A binder at this site must cover nonpolar side chains on strands and loops while accommodating the charged and hydroxyl groups scattered among them. Burying the first kind of surface is generally favorable, whereas burying the second without a partner is costly. The target is a sequence from an Anaerovibrio Rho guanine nucleotide exchange factor, and the binder is an 80-residue minibinder. All structures and binding outcomes here are computational predictions, not measurements.

Target sequence: MYKVKVVTSGFQKDLKGKREKVAHLAEGQYHFRNNKHYVKYNDSDLDKENVIATTIKTDGGKLTIFRRGAVDTEMIFLHGEMTHTSYHTPYGPMELEINTRQLEINMDEVGGQGEIDLFYDLAVNGSPVGEYELHIKISNAGK

Starting binder: MSAKEKFIEAGREIAKLYGLDVKVEIDEKRQIITLDFSKNGKSVTSIAIDFSNPEKAEKQAMIYFARLAIKYNEFISFRQ

The two are predicted to dock like this:
């Protein structure tokens, strides 16, 4: 088990072609057990009003991201595959279709570090929502 | 509840869910409803839907609300 710094950077392109980049730095914990890598950290905005508890889980091929906040989600990513999850919102249940275009995972359980590069598309009931990138760098910050 | 009323109510609930302020602007002549989301007096995003075709409007609203939920669940934007 390691204390880690988690640097995430996201890139999204909406249906109008408008691009947005988001970056975040968090402190978290890295665990390796049952041949799976677990990274846990909290995301928050600058005023700390909205905290999202994030768990990244991977075996090196499959990536699962759990988020617990205003809305709880589970997103499953497999290189070149379509997966599904549900969002429960005030507008109703929304079935998200996740198309993982590219997923690269490089985890080092001995060093307590890793890097994840993810490119995916989202759709709601067959209608495109956007194109997304997520880049996660995990660096050892001690024990 | 009308398509317009459902959109407005969902917008208010989503703003509450993400700790945002929302301002509703209604253009009755053009049948456009705009939801302006802000935090601490600063604009976050704006969703404008043409309700002249209620079925199309509902589908578009779902897409915009999904994108907002993804933004706040997957990426937290830094604002100055």
């Amino acid at each position: 088990m390691y204390k880690v710094k988690v640097v995430t950077s996201g890139f999204q392109k909406d249906l109008k072609g408008k691009r947005e980049k988001v970056a975040h730095l968090a402190e978290g914990q890295y665990h390796f057990r049952n041949n799976k890598h677990y990274v846990k950290y909290n995301d928050s905005d600058l005023d700390k009003e909205n905290v999202i508890a994030t768990t990244i889980k991977t075996d090196g091929g499959k990536l699962t991201i759990f988020r617990r906040g205003a809305v709880d989600t589970e997103m499953i990513f497999l290189h070149g595959e379509m997966t599904h999850t549900s969002y429960h919102t005030p507008y109703g249940p929304m079935e998200l279709e996740i198309n993982t275009r590219q997923l690269e995972i490089n985890m080092d359980e001995v060093g307590g570090q890793g890097e994840i590069d993810l490119f995916y598309d989202l759709a709601v009931n067959g209608s495109p929502v956007g194109e997304y990138e997520l880049h996660i760098k995990i660096s050892n910050a001690g024990k | 509840m009308s398509a317009k009323e459902k959109f407005i109510e969902a917008g208010r609930e989503i703003a509450k869910l993400y700790g945002l302020d929302v301002k509703v602007e209604i253009d009755e002549k053009r049948q456009i409803i705009t939801l302006d989301f802000s935090k601490n007096g600063k604009s976050v995003t704006s969703i404008a839907i043409d309700f002249s075709n209620p079925e199309k409007a509902e589908k578009q609203a779902m897409i915009y609300f999904a994108r907002l939920a993804i933004k706040y669940n997957e990426f937290i934007s830094f604002r100055q």

The binder meets the target mainly through helix 2 and the loop after it, with support from helix 1. Each variant is built on the current lead, initially the starting design, and compared with it.

## Variant 1: Y18->L and F75->Y

Binder Y18, in helix 1, packs on target A70 and V71 and forms a backbone hydrogen bond with N50. Binder F75, in helix 2, lies against target G10, V22, Y132 and L134. The variant is predicted to bind worse and is dropped. No reliable complex emerges, so neither the lost ring nor the added hydroxyl can be singled out.

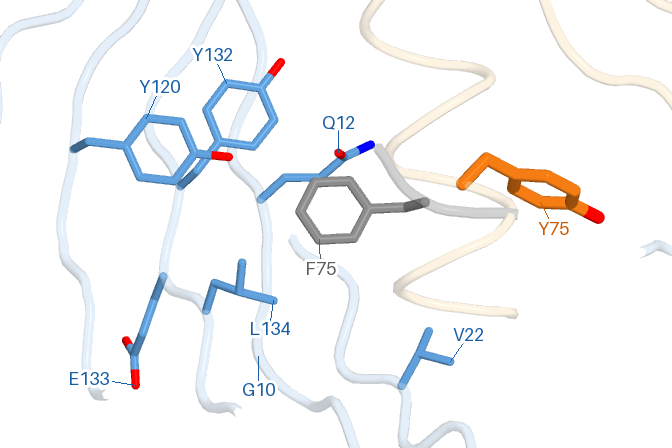
F75->Y near target G10, V22, Y132 and L134, with the old side chain gray, the new one orange and target residues blue. Only one of the repeated predictions is pictured each time, with dashes for its possible hydrogen bonds; a bond that most other predictions lack is treated as absent in the text.

## Variant 2: I49->V and S52->R

Neither binder I49, in strand 3, nor S52, in a loop, touches the target consistently. The modelled variant associates about as readily as the current lead and is not retained. Both new residues stay off the interface, which probably explains the tolerance, although binder K39 loses its salt bridge to target D47.

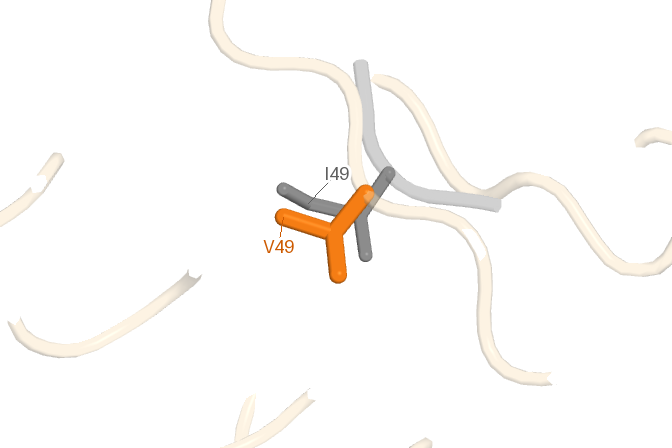
I49->V, with no target residue close enough to be drawn.

## Variant 3: M62->F

Binder M62, in helix 2, packs on target Y91, M94 and V124. M62->F may render the binder less potent than the current lead, according to the prediction, and is discarded. The model finds no convincing placement. A rigid ring may fit poorly where a flexible, unbranched chain can adapt.

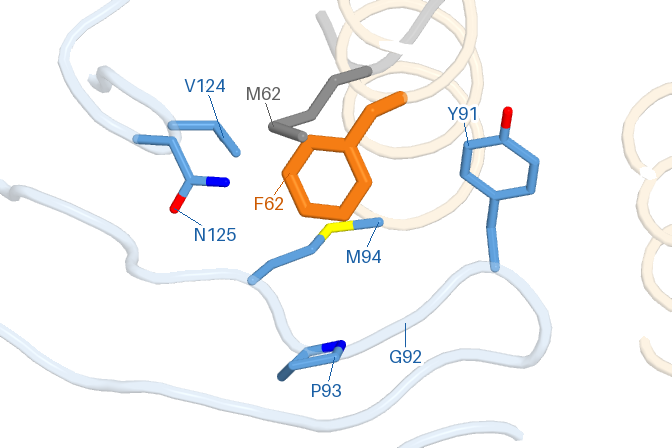
M62->F near target Y91, M94, V124 and N125.

## Variant 4: R67->Y

Binder R67, in helix 2, rests on target D14 and V129. In this binder, R67->Y leaves predicted binding essentially unaltered, and the current lead stands. Tyrosine keeps both contacts and adds target L15, while a few interactions elsewhere lapse. The positive charge therefore appears dispensable.

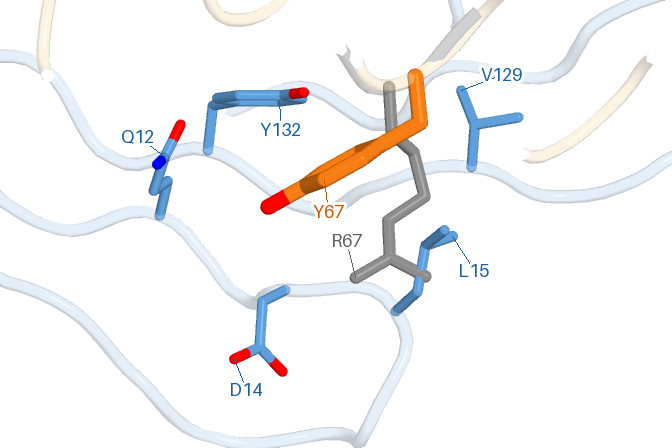
R67->Y near target D14, L15 and V129.

## Variant 5: Y18->M and I70->Y

Binder Y18 contacts target N50, A70 and V71, while I70, in helix 2, sits against target Y87, L122 and Y132. This variant is dropped, with weaker predicted binding. Its position on the target is too uncertain to assign contacts. Tyrosine could crowd the patch that isoleucine occupies, but the change at position 18 could equally be responsible.

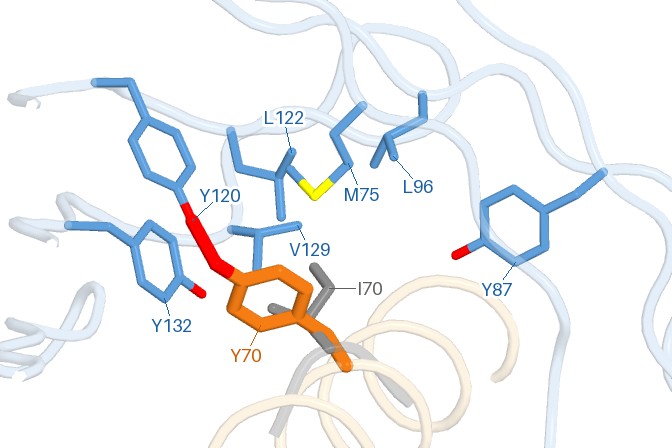
I70->Y near target Y87, L122 and Y132.

## Variant 6: I14->F

Binder I14, in helix 1, packs on P90 in a target loop. The variant is predicted to associate far more readily and becomes the current lead. F14 touches the same proline. Elsewhere, binder E74 gains packing on target Y87, while binder F75 and F78 lose target V22 and L46, respectively. Aromatic faces pair well with proline rings, a plausible advantage, though the contacts alone do not explain so large a gain.

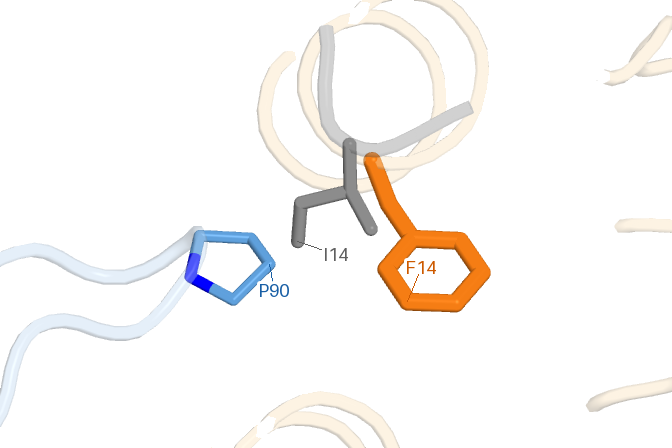
I14->F beside target P90.

## Variant 7: E74->L and S77->G

Binder E74, in helix 2, forms a salt bridge with target R67, hydrogen bonds to T73 and Y87, and packs on M75 and Y87. Binder S77, in the following loop, touches target V22. Together the substitutions are expected to make the binder far less potent, and they are discarded. L74 only packs on target T73 and M75, and G77 scarcely reaches the surface. Loss of the polar network is a likely cause, although glycine may also loosen the loop.

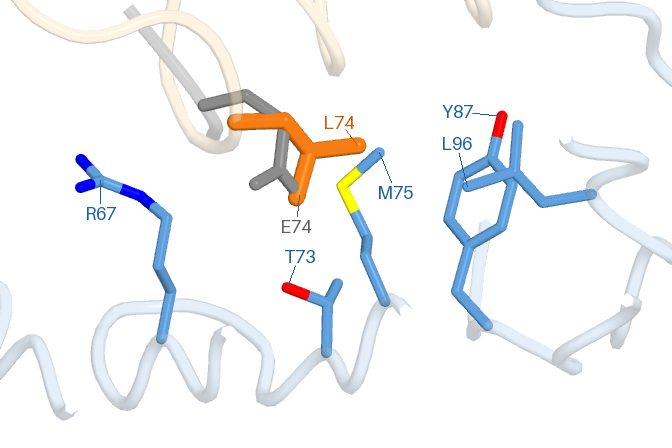
E74->L near target R67, T73, M75 and Y87.

## Variant 8: E74->D

Binder E74, which links target R67, T73 and Y87, is shortened by one methylene. In this binder, E74->D sharply reduces predicted binding and is not retained. The binder shifts, D74 hydrogen bonds to target Y120 instead, and binder I70 and F75 leave target Y132. Charge alone seems insufficient without the reach of glutamate.

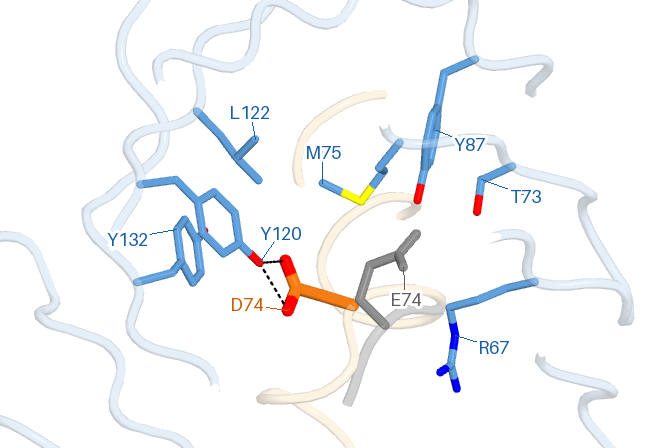
E74->D near target R67, T73, Y87 and Y120.

## Variant 9: R67->M and E74->D

In the current lead, binder R67 packs on target D14, L15 and V129 and hydrogen bonds to the V129 backbone. Binder E74 holds its network around target R67. The variant is predicted to bind far worse and is dropped. M67 keeps only the V129 packing, and D74 keeps the salt bridge without the hydrogen bonds. Aspartate alone is already costly, so the effect of methionine is unclear.

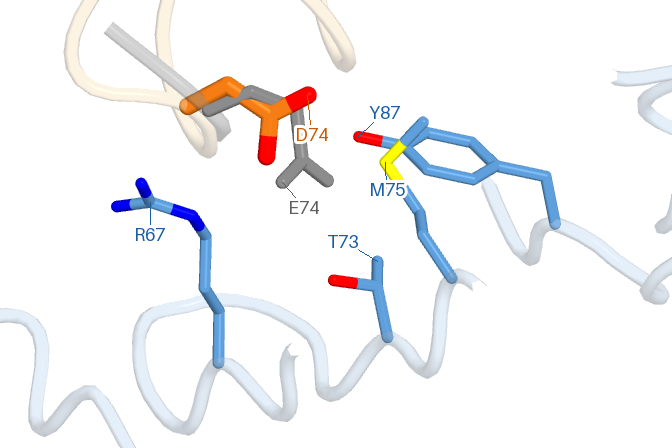
E74->D near target R67, T73, M75 and Y87.

## Variant 10: A66->M

Binder A66, in the middle of helix 2, touches only target V124. The modelled variant associates more readily, and A66->M joins I14->F in the current lead. M66 reaches target Y87, T89, M94, L96, V124 and V129, apparently filling a largely hydrophobic hollow that alanine leaves open. Binder F75 and I76 also gain backbone hydrogen bonds to target H24.

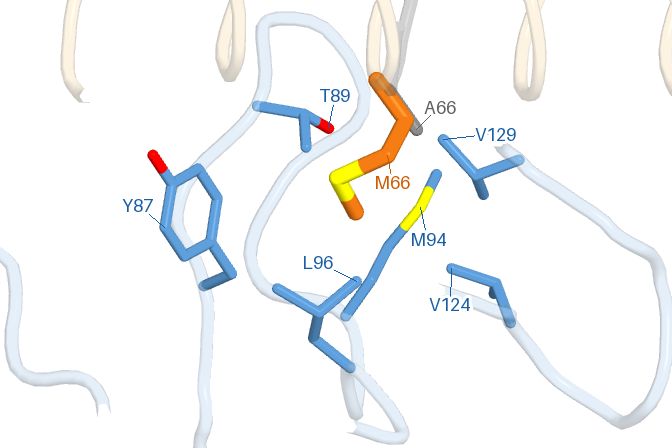
A66->M among target Y87, T89, M94, L96, V124 and V129.

## Variant 11: Y64->F and I70->Q

In helix 2, binder Y64 touches target L15, and I70 packs on target Y87, L122 and Y132. The pair is predicted to render the binder less potent and is set aside. The binder moves, F64 has no persistent contact, and Q70 retains only L122. A polar amide probably suits this nonpolar patch poorly, but the missing hydroxyl at position 64 may contribute.

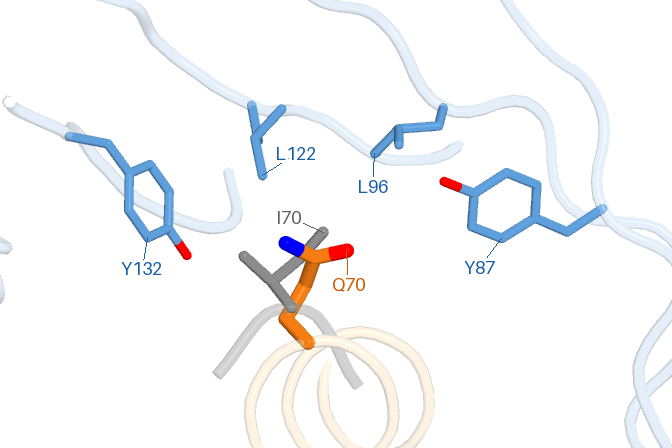
I70->Q near target Y87, L96, L122 and Y132.

## Variant 12: A10->G and A69->L

Binder A10, in helix 1, packs on target P90 and Y91, while A69, in helix 2, grazes target Y87 and H88. In this binder, the substitutions greatly reduce predicted binding and are discarded. G10 hardly meets Y91. L69 packs on target V71 and Y87, but binder M66 loses target T89 and binder I70 loses Y87. Glycine may destabilize its helix, leucine may displace its neighbors, or both.

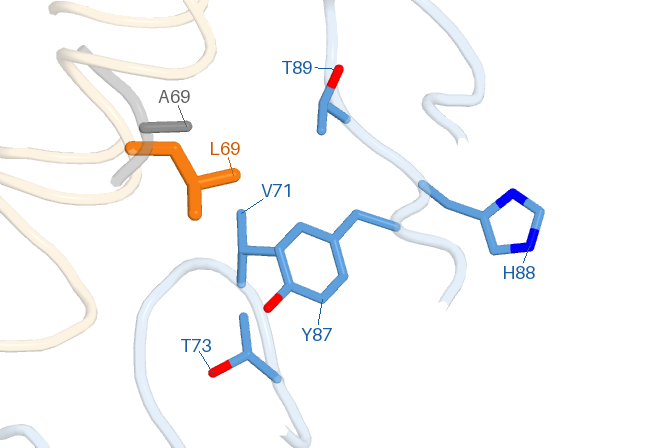
A69->L near target V71, Y87, H88 and T89.

## Variant 13: M62->Q and R67->Q

Binder M62 now packs on target Y91 and M94. Binder R67 touches target L15 and V129 and hydrogen bonds to the backbones of K13 and V129. The variant is predicted to bind better and is kept as the current lead. Q62 preserves the packing and adds a hydrogen bond to target N125, Q67 retains the V129 interactions, and binder E58 gains a hydrogen bond to target Y91. Glutamine plausibly combines a slender shape with a useful polar tip, but neither substitution can be credited separately.

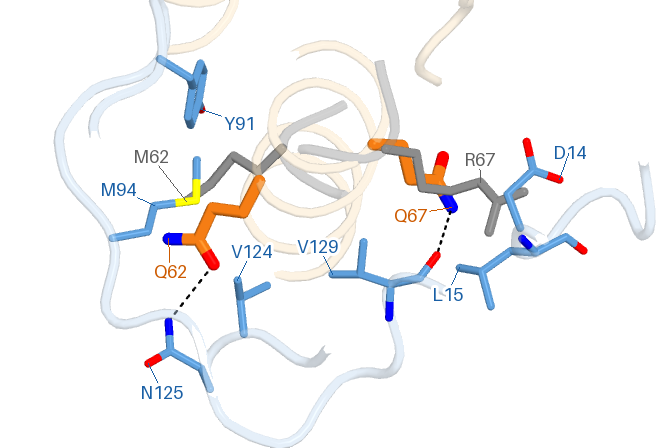
M62->Q and R67->Q near target L15, Y91, M94, N125 and V129.

## Variant 14: Y18->L and S77->G

Binder Y18 now packs on target A70, while S77 touches target H24 and hydrogen bonds to D43. The modelled variant associates far less readily and is dropped. L18 makes only a backbone hydrogen bond to target N50, G77 just brushes V22, and binder M66 loses target T89 and V124. Removing the serine hydroxyl may release the loop, though the lost aromatic packing could also matter.

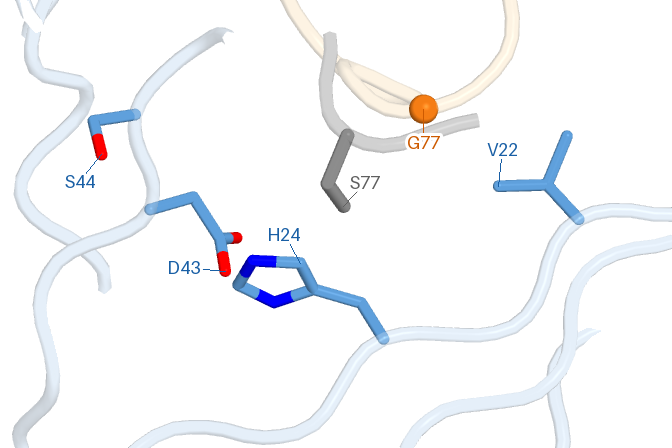
S77->G near target V22, H24, D43 and S44.

## Variant 15: E74->Y

Binder E74 pairs with target R67, hydrogen bonds to T73 and Y87, and packs on M75. E74->Y is expected to leave the binder far less potent and is not retained. Tyrosine packs on target I65, R67, T73 and M75 and hydrogen bonds to T73 and the backbone of the target's own E74. These contacts apparently cannot replace the salt bridge and the link to Y87.

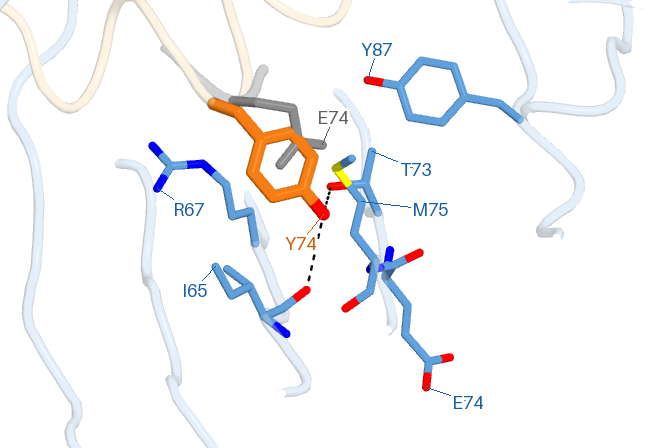
E74->Y near target I65, R67, T73, E74 and M75.

## Variant 16: I76->W

Binder I76, in the loop after helix 2, lies across target D43, S44, D45, N50 and I52. In this binder, I76->W makes little difference to predicted binding, so the current lead remains. W76 keeps only I52, suggesting that the other contacts contribute little or that the larger ring compensates.

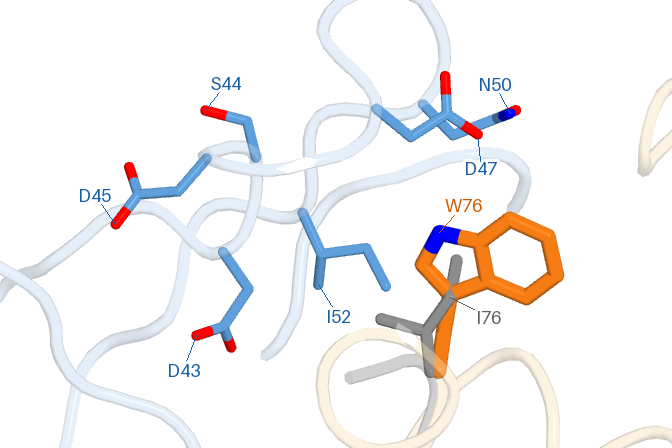
I76->W near target D43, S44, D45, N50 and I52.

## Variant 17: E74->D and I76->L

Binder E74 engages target R67, T73, M75 and Y87, and I76 spans target D43 to D45, N50 and I52. The variant is dropped, as it is predicted to bind far worse. D74 keeps the salt bridge and the Y87 hydrogen bond but loses T73 and M75, while L76 makes only glancing contact. As in variant 8, the shorter acid probably fits incompletely, and leucine may add to the cost.

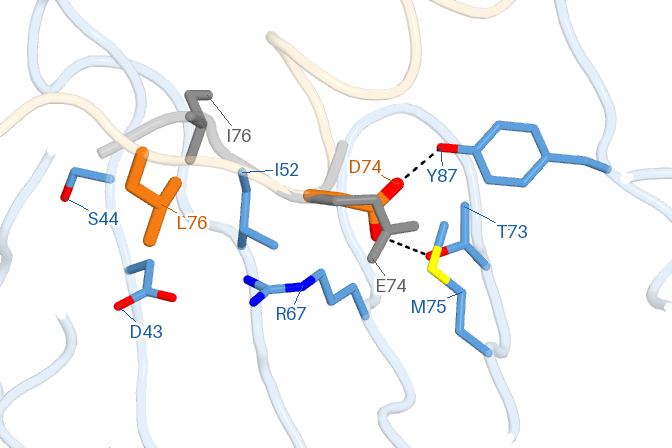
E74->D and I76->L near target D43, I52, R67, T73 and Y87.

## Variant 18: E74->Q

Binder E74, the partner of target R67, T73 and Y87, is replaced by its neutral amide. The variant is predicted to associate far less readily and is discarded. Q74 only skims target R67, M75 and Y120, and binder I70 loses target Y87. Since length is preserved, the carboxylate itself appears necessary.

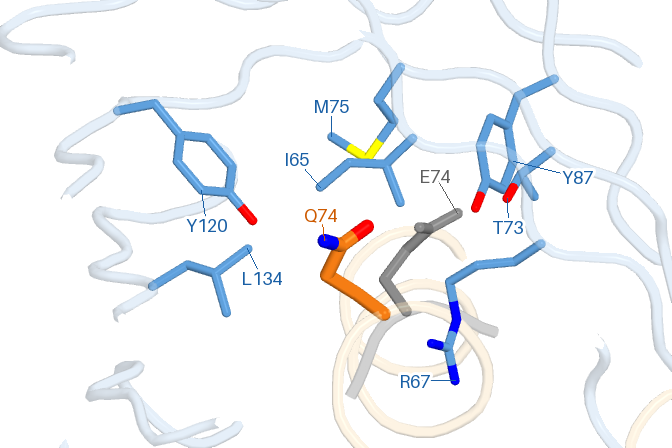
E74->Q near target R67, T73, M75, Y87 and Y120.

## Final design and site preferences

The best design is variant 13, carrying I14->F, M62->Q, A66->M and R67->Q. Its interface is modelled with confidence, and it is predicted to bind far better than the starting design.

Final binder: MSAKEKFIEAGREFAKLYGLDVKVEIDEKRQIITLDFSKNGKSVTSIAIDFSNPEKAEKQAQIYFMQLAIKYNEFISFRQ

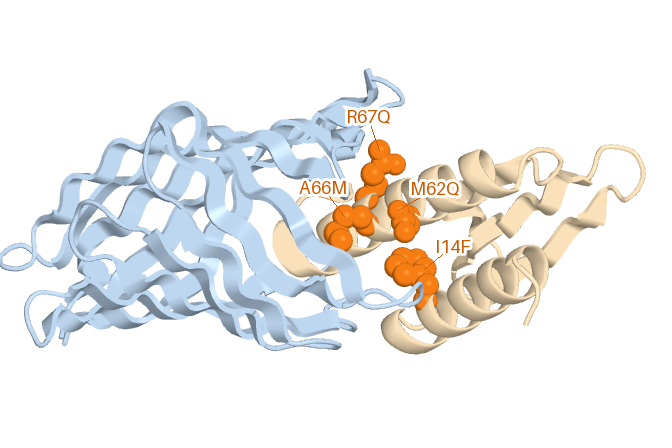
The final complex, with the target pale blue, the binder pale orange and side chains that differ from the start as orange spheres.

The predictions favor an aromatic ring at binder position 14, against target P90, and a long, flexible hydrophobic chain at 66, in the hollow lined by target Y87, M94, L96 and V124. They also favor glutamate at 74, whose charge and length together seem to suit target R67, T73 and Y87. Aspartate, glutamine and tyrosine there each carry a large predicted penalty.

Glutamines at binder 62 and 67 are favored as a pair, reaching target N125 and the V129 backbone, whereas phenylalanine at 62 is disfavored. Evidence for retaining binder A10, Y18, Y64, A69, I70, F75 and S77 is weaker because each changes only alongside another residue. It cautions against glycine at 10 or 77 and against a bulky or polar replacement for I70. Binder positions 49, 52 and 76 appear more permissive, but offer no predicted gain with the residues tried.